The target is a DUF2510 domain-containing protein from Burkholderia.

Target sequence: MPIHDWNEPDTFPDQPGEYVSALEPGDASPATRRFWNGSRWSNPYHSNWPEATKARIRAEPSDFRPYWKRTEQGKDATPVVGFFVDWDGNTRRIESPGDGLSCKVVRRVDYTSVDVVDPAGFVCHEATYFRTLADVEAAGVTINLI

Starting binder sequence: MDEREREIREFFGERFWRFLRRRFGDEMSEEELERLLDRFMEEFTPEELEPMFRSPDDQFLLQYFRDMARR

Predicted starting complex, target first:
């Protein structure tokens, strides 16, 4: 398989916004967009479609998980596989494959509970796992992302 | 439905039908493709369809129809 610069479908942007998306890296159109609303991806739309059309599609999330990347004018977004809230109440990123800058799960205790090690080597035992920042917010946590 | 709107929709329907048959004819039945086309043509107004005609993007359409078929 050729090397590509796309983020994998098992990761998500840590910022809401519009991203370039593809079903497969080899079939990508640079004009294909999806909106990440913090929890789910929208259905696709073309960058040159009328703004009212794009707005309607952005409001209709789907469960599909694309390959994705930032637009050239896009936000600085970190690919993550999830989040947890540490003992101090801070929301921390769980390492996406290959990025090395976030915390990493070392043991899954159950469906929503994980042991996480931070880049400094500290372990947070039985932390609540969240897939997205929207899930952290829905749990009643004021987000302090570090 | 007025005659101009019908003509626009028939023209785009034929273009997208040929695309669906070419790309998905081995994967889906004719009935499934017809339903997919009907859903697509119902989703958009003539004003929305017009940019798709002027600047066709087969890679985008491939992704769009595959995503719609999953729904």
């Amino acid at each position: 398989m050729p090397i590509h610069d796309w983020n994998e479908p098992d990761t998500f942007p840590d910022q809401p916004g519009e991203y370039v998306s593809a079903l497969e890296p080899g079939d990508a159109s640079p004009a294909t967009r999806r909106f990440w609303n913090g929890s789910r991806w929208s259905n696709p739309y073309h960058s040159n479609w009328p703004e009212a059309t794009k707005a309607r599609i952005r409001a209709e999330p789907s469960d599909f998980r694309p390959y994705w990347k930032r637009t050239e004018q896009g936000k600085d977004a970190t690919p993550v596989v999830g989040f947890f809230v540490d003992w101090d109440g801070n929301t921390r990123r769980i390492e996406s494959p290959g990025d090395g800058l976030s915390c990493k799960v070392v043991r899954r205790v159950d469906y929503t509970s994980v042991d996480v090690v931070d880049p400094a080597g500290f372990v947070c035992h039985e932390a609540t796992y969240f897939r997205t920042l929207a899930d952290v917010e829905a749990a009643g946590v004021t987000i302090n992302l570090i | 439905m007025d005659e101009r709107e019908r003509e626009i929709r028939e023209f785009f329907g034929e273009r997208f039908w040929r695309f669906l048959r070419r790309r998905f004819g081995d994967e889906m039945s004719e009935e499934e493709l017809e339903r997919l086309l009907d859903r697509f043509m119902e989703e958009f107004t003539p004003e929305e369809l017009e940019p798709m005609f002027r600047s066709p993007d087969d890679q985008f359409l491939l992704q769009y129809f595959r995503d719609m078929a999953r729904r």

Every structure and outcome here is computed, and none has been checked by experiment.

The E48L/D67M form of the binder, in round 1, is predicted to grip the target far less tightly than the starting design. Binder E48 forms a salt bridge with target R56 and a hydrogen bond with T53, while binder D67 pairs with target R34. Both replacements trade a negative charge for a hydrophobic side chain, and no reliable bound structure emerges. Leaving the arginines without partners is a plausible cause, and both replacements are dropped.

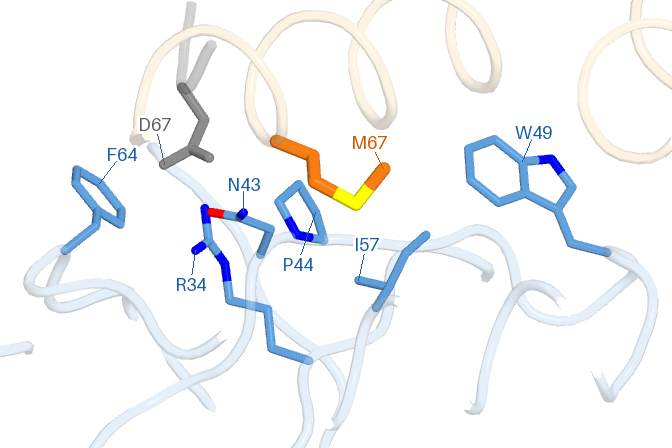
D67M laid onto the earlier pose near target R34, N43 and P44, with the old side chain gray, the new one orange and target residues blue. Throughout, dashed lines are the polar contacts of just the one model drawn; the text goes by what most predictions agree on, which may be fewer bonds.

According to the prediction for round 2, D57N/F60Y makes the binder much worse at holding the target. Binder D57, in a loop, hydrogen-bonds to target S29 and H46, and binder F60, on helix 4, nestles among target T32, P44, Y45, H46 and W49. Asparagine may accept those bonds less well, or tyrosine's hydroxyl may crowd the pocket. The model cannot place this variant with confidence, so the starting design stays.

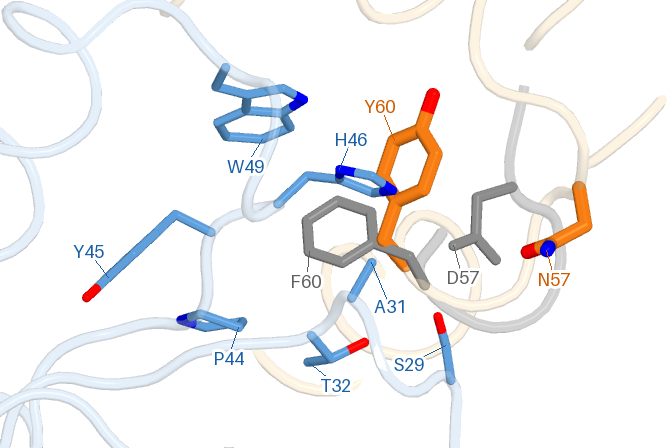
D57N and F60Y laid onto the earlier pose, with target S29, T32, H46 and W49.

Here is the call for F11Y/Q59R in round 3: predicted binding is up. Binder Q59 rests against target D27 and S29. As the binder shifts its seat, R59 keeps touching S29 and hydrogen-bonds to the backbone of target G26, a natural job for a long side chain rich in donors. Position 11, on helix 1, has no lasting target contact either way. The arginine is the likelier contributor, but it is not tested alone. Both replacements carry forward into the best design so far.

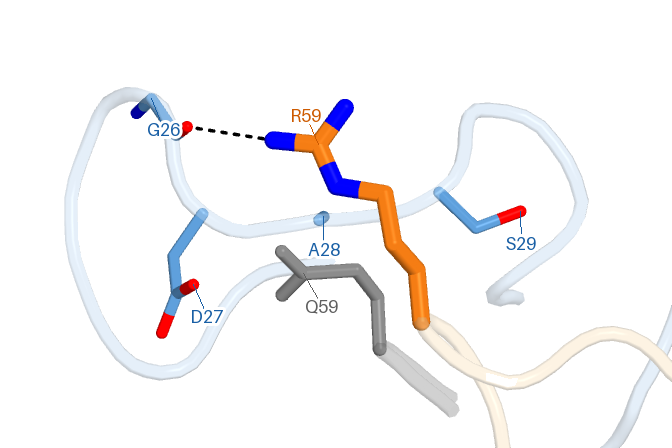
Q59R beside target G26, D27, A28 and S29.

In round 4, the R15K/D67S form is expected to grip the target less tightly than the best design so far. Binder position 15 makes no regular contact as either residue. S67 still touches target P44, and binder F60 picks up a contact there too, but the salt bridge from 67 to target R34 becomes a neutral hydrogen bond. This suggests that the charge matters beyond the bond itself. Neither replacement is kept.

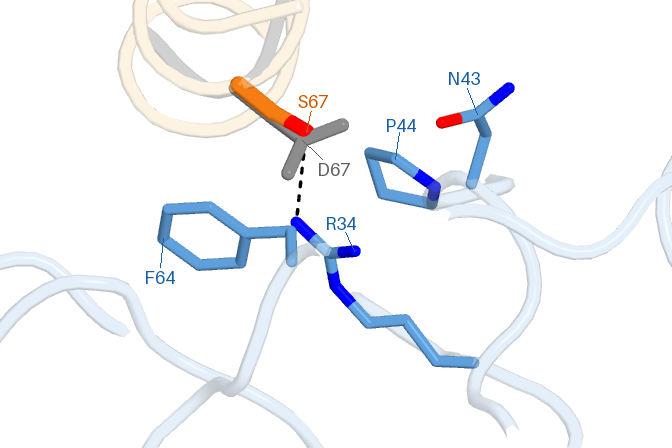
D67S near target R34, N43, P44 and F64, with the old binder laid onto the new pose.

Round 5 tries E48P/R59Q/R70N, which the prediction makes far worse at holding the target, with no dependable docked structure. Binder E48 loses its charge opposite target R56, and proline can distort helix 3. Position 59 gives up the arginine that reaches target G26, while binder R70 only grazes target L23 and F64. Since the starting design docks with Q59, that reversal alone seems an unlikely explanation. The set is discarded.

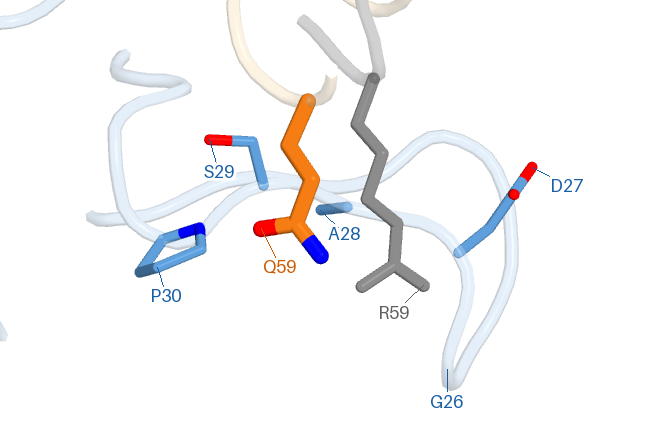
R59Q laid onto the earlier pose beside target G26, D27 and S29.

For M52L/D57N/R59H in round 6, the computed call is that binding is sharply down. Binder M52 lies against target W49, and branched leucine may fit that ring differently. Histidine at 59 is shorter than arginine and mostly uncharged, and D57N again alters the binder's link to target S29 and H46. The variant finds no convincing placement and is set aside. D57N is now suspect, though it has never been tried by itself.

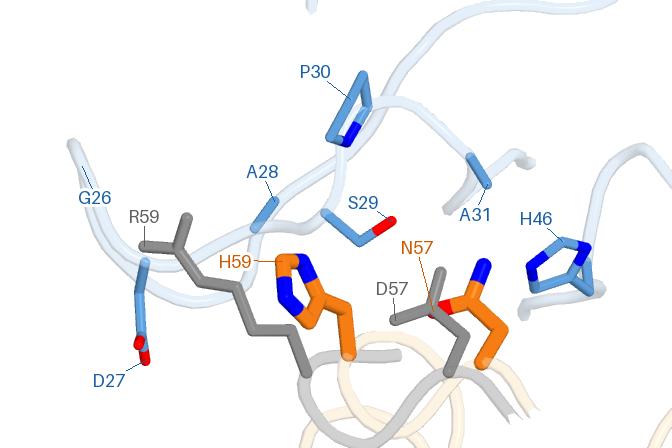
D57N and R59H laid onto the earlier pose, with target G26, D27, S29 and H46.

The S55T/F60M/Q63E form, in round 7, is modelled as gripping the target far more tightly. Binder Q63 touches target D27 and hydrogen-bonds to the L23 backbone. E63 keeps that bond, lies against target A22, L23 and P44, and adds a salt bridge to R34, which now has acidic partners at both binder 63 and 67. M60 retains the phenylalanine's contacts with target T32, Y45, H46 and W49 and also reaches P44, perhaps because a flexible chain molds to the pocket. Loop position 55 stays clear of the target.

The binder also settles differently. Its R23 pairs with target D27, its F44 moves from target W49 and T53 to R56 and I57, and its E48 lets go of T53. The gain cannot be assigned to any one replacement, and all three join the best design so far.

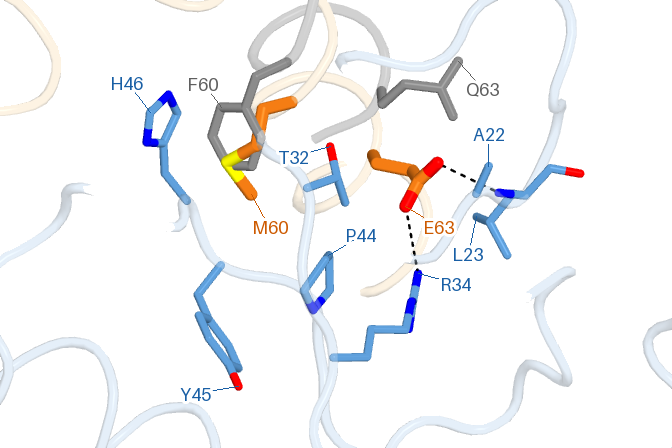
F60M and Q63E among target A22, L23, T32, R34, P44, Y45 and H46.

According to the prediction, P56A/Y64M/D67S in round 8 leaves the binder much worse at holding the target than the round 7 design. Binder Y64 covers target N43, P44 and I57 and hydrogen-bonds to E60, which methionine's side chain cannot do in the same way. Binder D67 now bonds to target S62 as well as R34, and binder P56, though not a contact, may stiffen its loop. Any of these losses could explain why no trustworthy complex forms, and none is adopted.

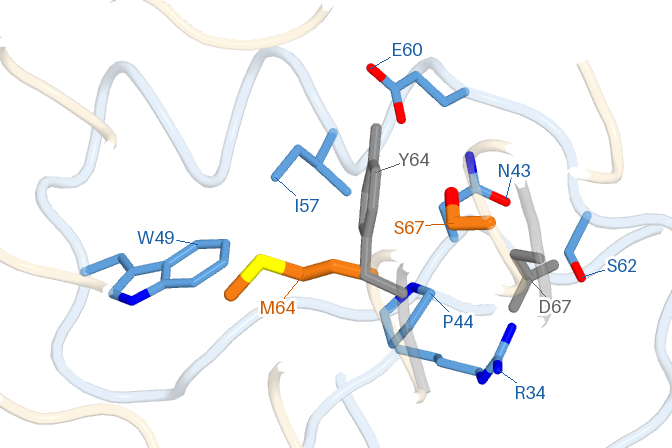
Y64M and D67S laid onto the earlier pose, with target R34, P44, I57, E60 and S62.

Round 9 brings E43F/F53R/R66V, and predicted binding is far down, with the binder's placement unresolved. Binder E43 bonds to target R56 through its backbone, which phenylalanine could in principle preserve. Binder R66 leans on target L23 and F64, probably beyond valine's reach. Binder F53 has no steady contact, so a charge there may instead disturb the binder's own fold. The design is unchanged.

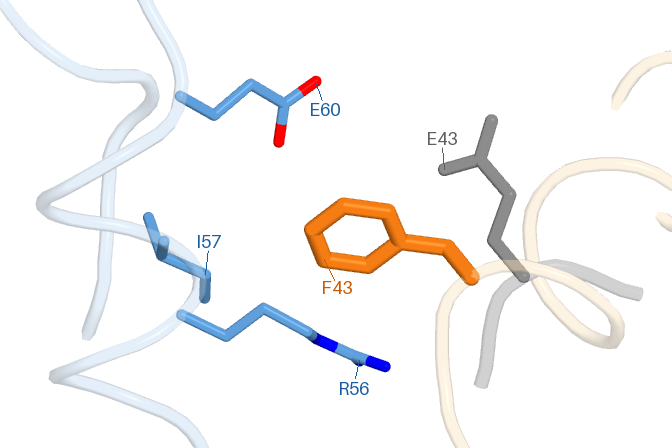
E43F beside target R56, I57 and E60.

The R23H/E48M/E63R form of round 10 is predicted to have a far weaker grip. Each replacement removes a salt bridge: binder R23 with target D27, binder E48 with target R56, and binder E63 with target R34. The last also sets a positive charge against another, so repulsion may add to the damage. No credible complex results, and the original residues stay.

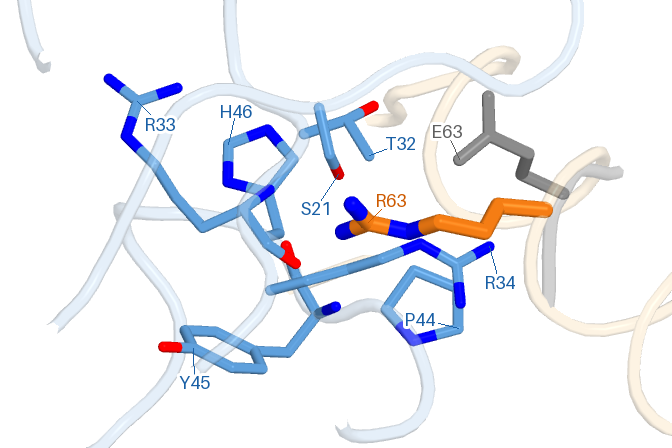
E63R laid onto the earlier pose near target T32, R34 and P44.

By the prediction for round 11, E43D/F44L/E48P makes the binder far worse at holding the target. All three binder positions meet target R56: E43 through its backbone, F44 by packing there and on I57, and E48 through its charge. A smaller side chain at 44 and a proline at 48 plausibly undo this patch together. The variant has no secure docking position and is dropped.

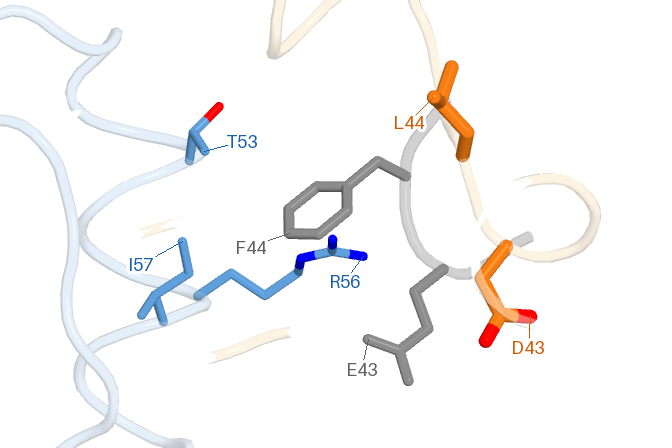
E43D and F44L laid onto the earlier pose by target T53, R56 and I57.

Here is the computed call for F44Y/E63G/D67Y in round 12: binding is steeply down. Target R34 loses both acidic partners. Glycine also gives up the packing of binder 63 on target A22, L23 and P44, and tends to loosen a helix. These look more serious than an added hydroxyl on binder F44, but without a reliable structure that is only an inference. Nothing carries forward.

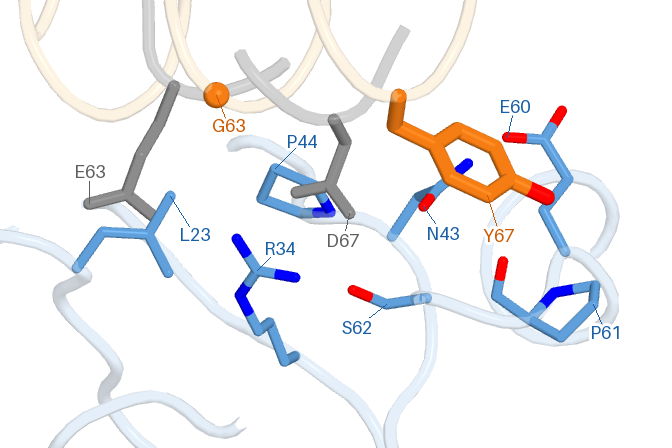
E63G and D67Y laid onto the earlier pose near target L23, R34, P44 and S62.

In round 13, the E48T/E63S form is expected to grip much less tightly, and the model cannot settle where it sits. Both new side chains are polar, but they are short and neutral, unlike the binder glutamates that pair with target R56 and R34. Polarity alone apparently does not substitute for reach and charge, so the glutamates remain.

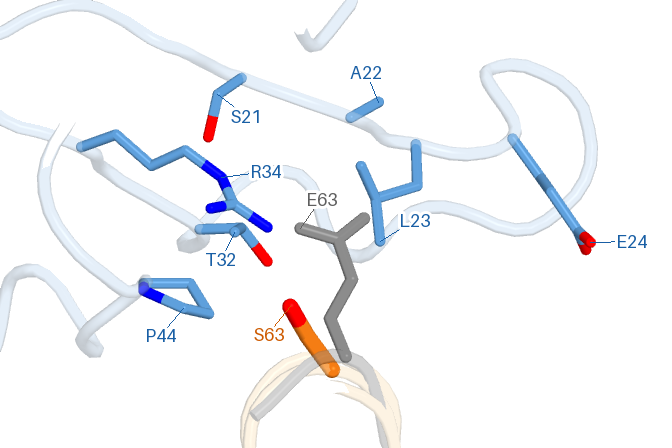
E63S laid onto the earlier pose among target A22, L23, R34 and P44.

According to the prediction, E7R/R54N in round 14 makes the binder far worse at holding the target. Neither binder position, on helices 1 and 3, touches the target consistently before or after, yet the binder moves. The contacts do not explain this result, and the pair is not kept.

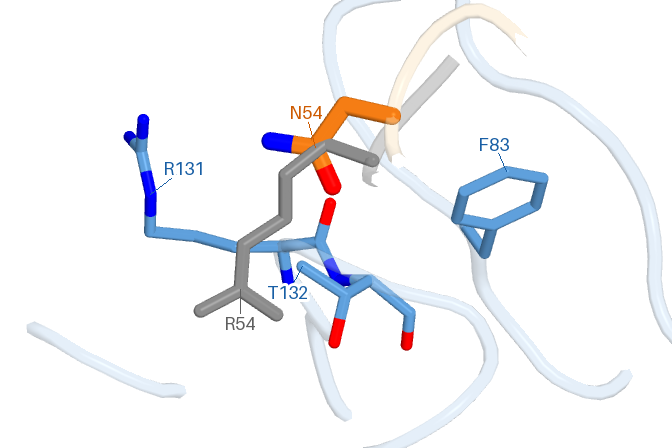
R54N with target F83, R131 and T132, the old binder laid onto the new pose.

The call for P51M/Y64M in round 15 is that modelled binding falls a long way. Binder P51 sits against target P50, a compact ring-to-ring contact that methionine may not reproduce. Y64M again removes the binder ring that covers target N43, P44 and I57, along with its bond to E60. No clear bound arrangement appears, and both replacements are dropped.

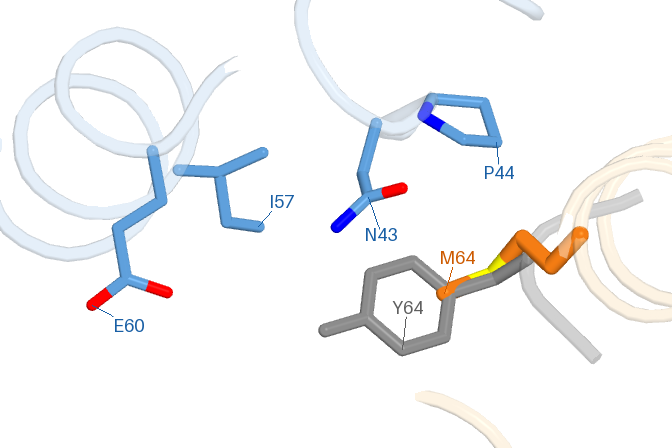
Y64M beside target N43, P44, I57 and E60.

Round 16 gives the E48N/R59K/E63A form, predicted to grip far less tightly. Binder R59 forms a salt bridge with target D27 in the best design so far, and lysine keeps the necessary charge. Binder 48 and 63, however, lose theirs opposite target R56 and R34. The resemblance to round 13 points toward those losses as the reason docking is uncertain, without clearing lysine. The set is discarded.

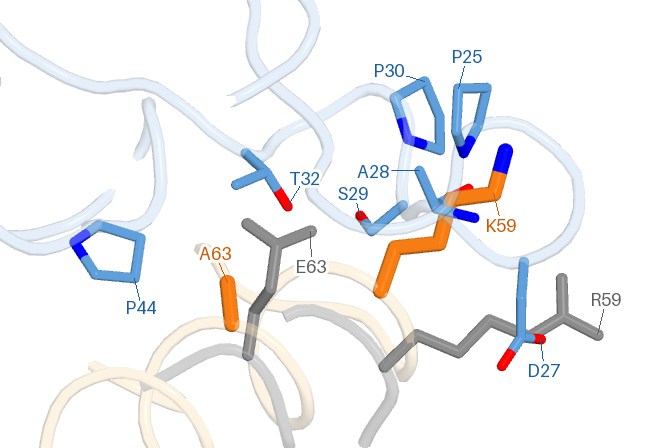
R59K and E63A laid onto the earlier pose near target D27, S29, T32 and P44.

In round 17, the prediction has F44L/L61T/Y64F leaving the binder much worse at holding the target, again without a dependable structure. Phenylalanine keeps the ring at binder 64 but cannot hydrogen-bond to target E60. Threonine offers less hydrophobic surface than binder L61 does to target W49, and leucine shrinks binder 44 against target R56 and I57. These modest losses may add up, and none is retained.

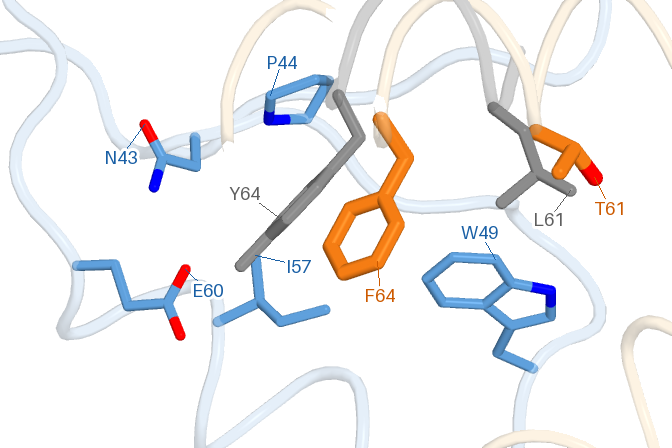
L61T and Y64F laid onto the earlier pose, with target P44, W49, I57 and E60.

For E7R/P51M in round 18, predicted binding is far down, and the binder has no well-defined seat. Only binder P51 has a contact to lose, with target P50. Each replacement has appeared in another much weaker prediction, so either could be responsible, and neither is kept.

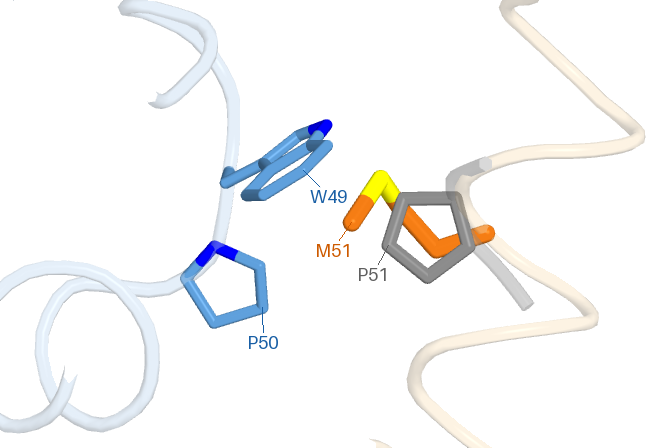
P51M next to target W49 and P50.

The best design overall comes from round 7 and carries F11Y/S55T/Q59R/F60M/Q63E. Its interface is modelled with confidence, and its predicted binding is far better than the start's.

Final binder sequence: MDEREREIREYFGERFWRFLRRRFGDEMSEEELERLLDRFMEEFTPEELEPMFRTPDDRMLLEYFRDMARR

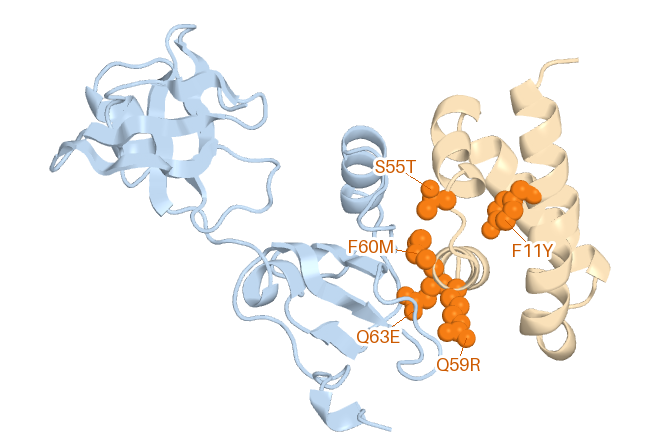
The whole final complex, with the target pale blue, the binder pale orange and side chains that differ from the start as orange spheres.

The predictions favor a binder whose helix 4 carries a hydrophobic center ringed by matched charges. At the center, methionine at binder 60 fills the pocket of target T32, P44, Y45, H46 and W49, while binder M52 and L61 cover W49. Tyrosine at binder 64 supplies both a ring for target P44 and I57 and a hydroxyl for E60. Binder F44 and P51 extend the packing to target I57 and P50.

Around that center, the models favor acids at binder 63 and 67 for target R34, glutamate at binder 48 for target R56, and aspartate at binder 57 for target S29 and H46. Arginines at binder 23 and 59 suit target D27. They argue against neutralizing or reversing these charges, trimming the hydrophobic contacts, or assuming that residues off the interface are free to change. Because replacements always come in groups, these preferences are firmer as a pattern than at any single position.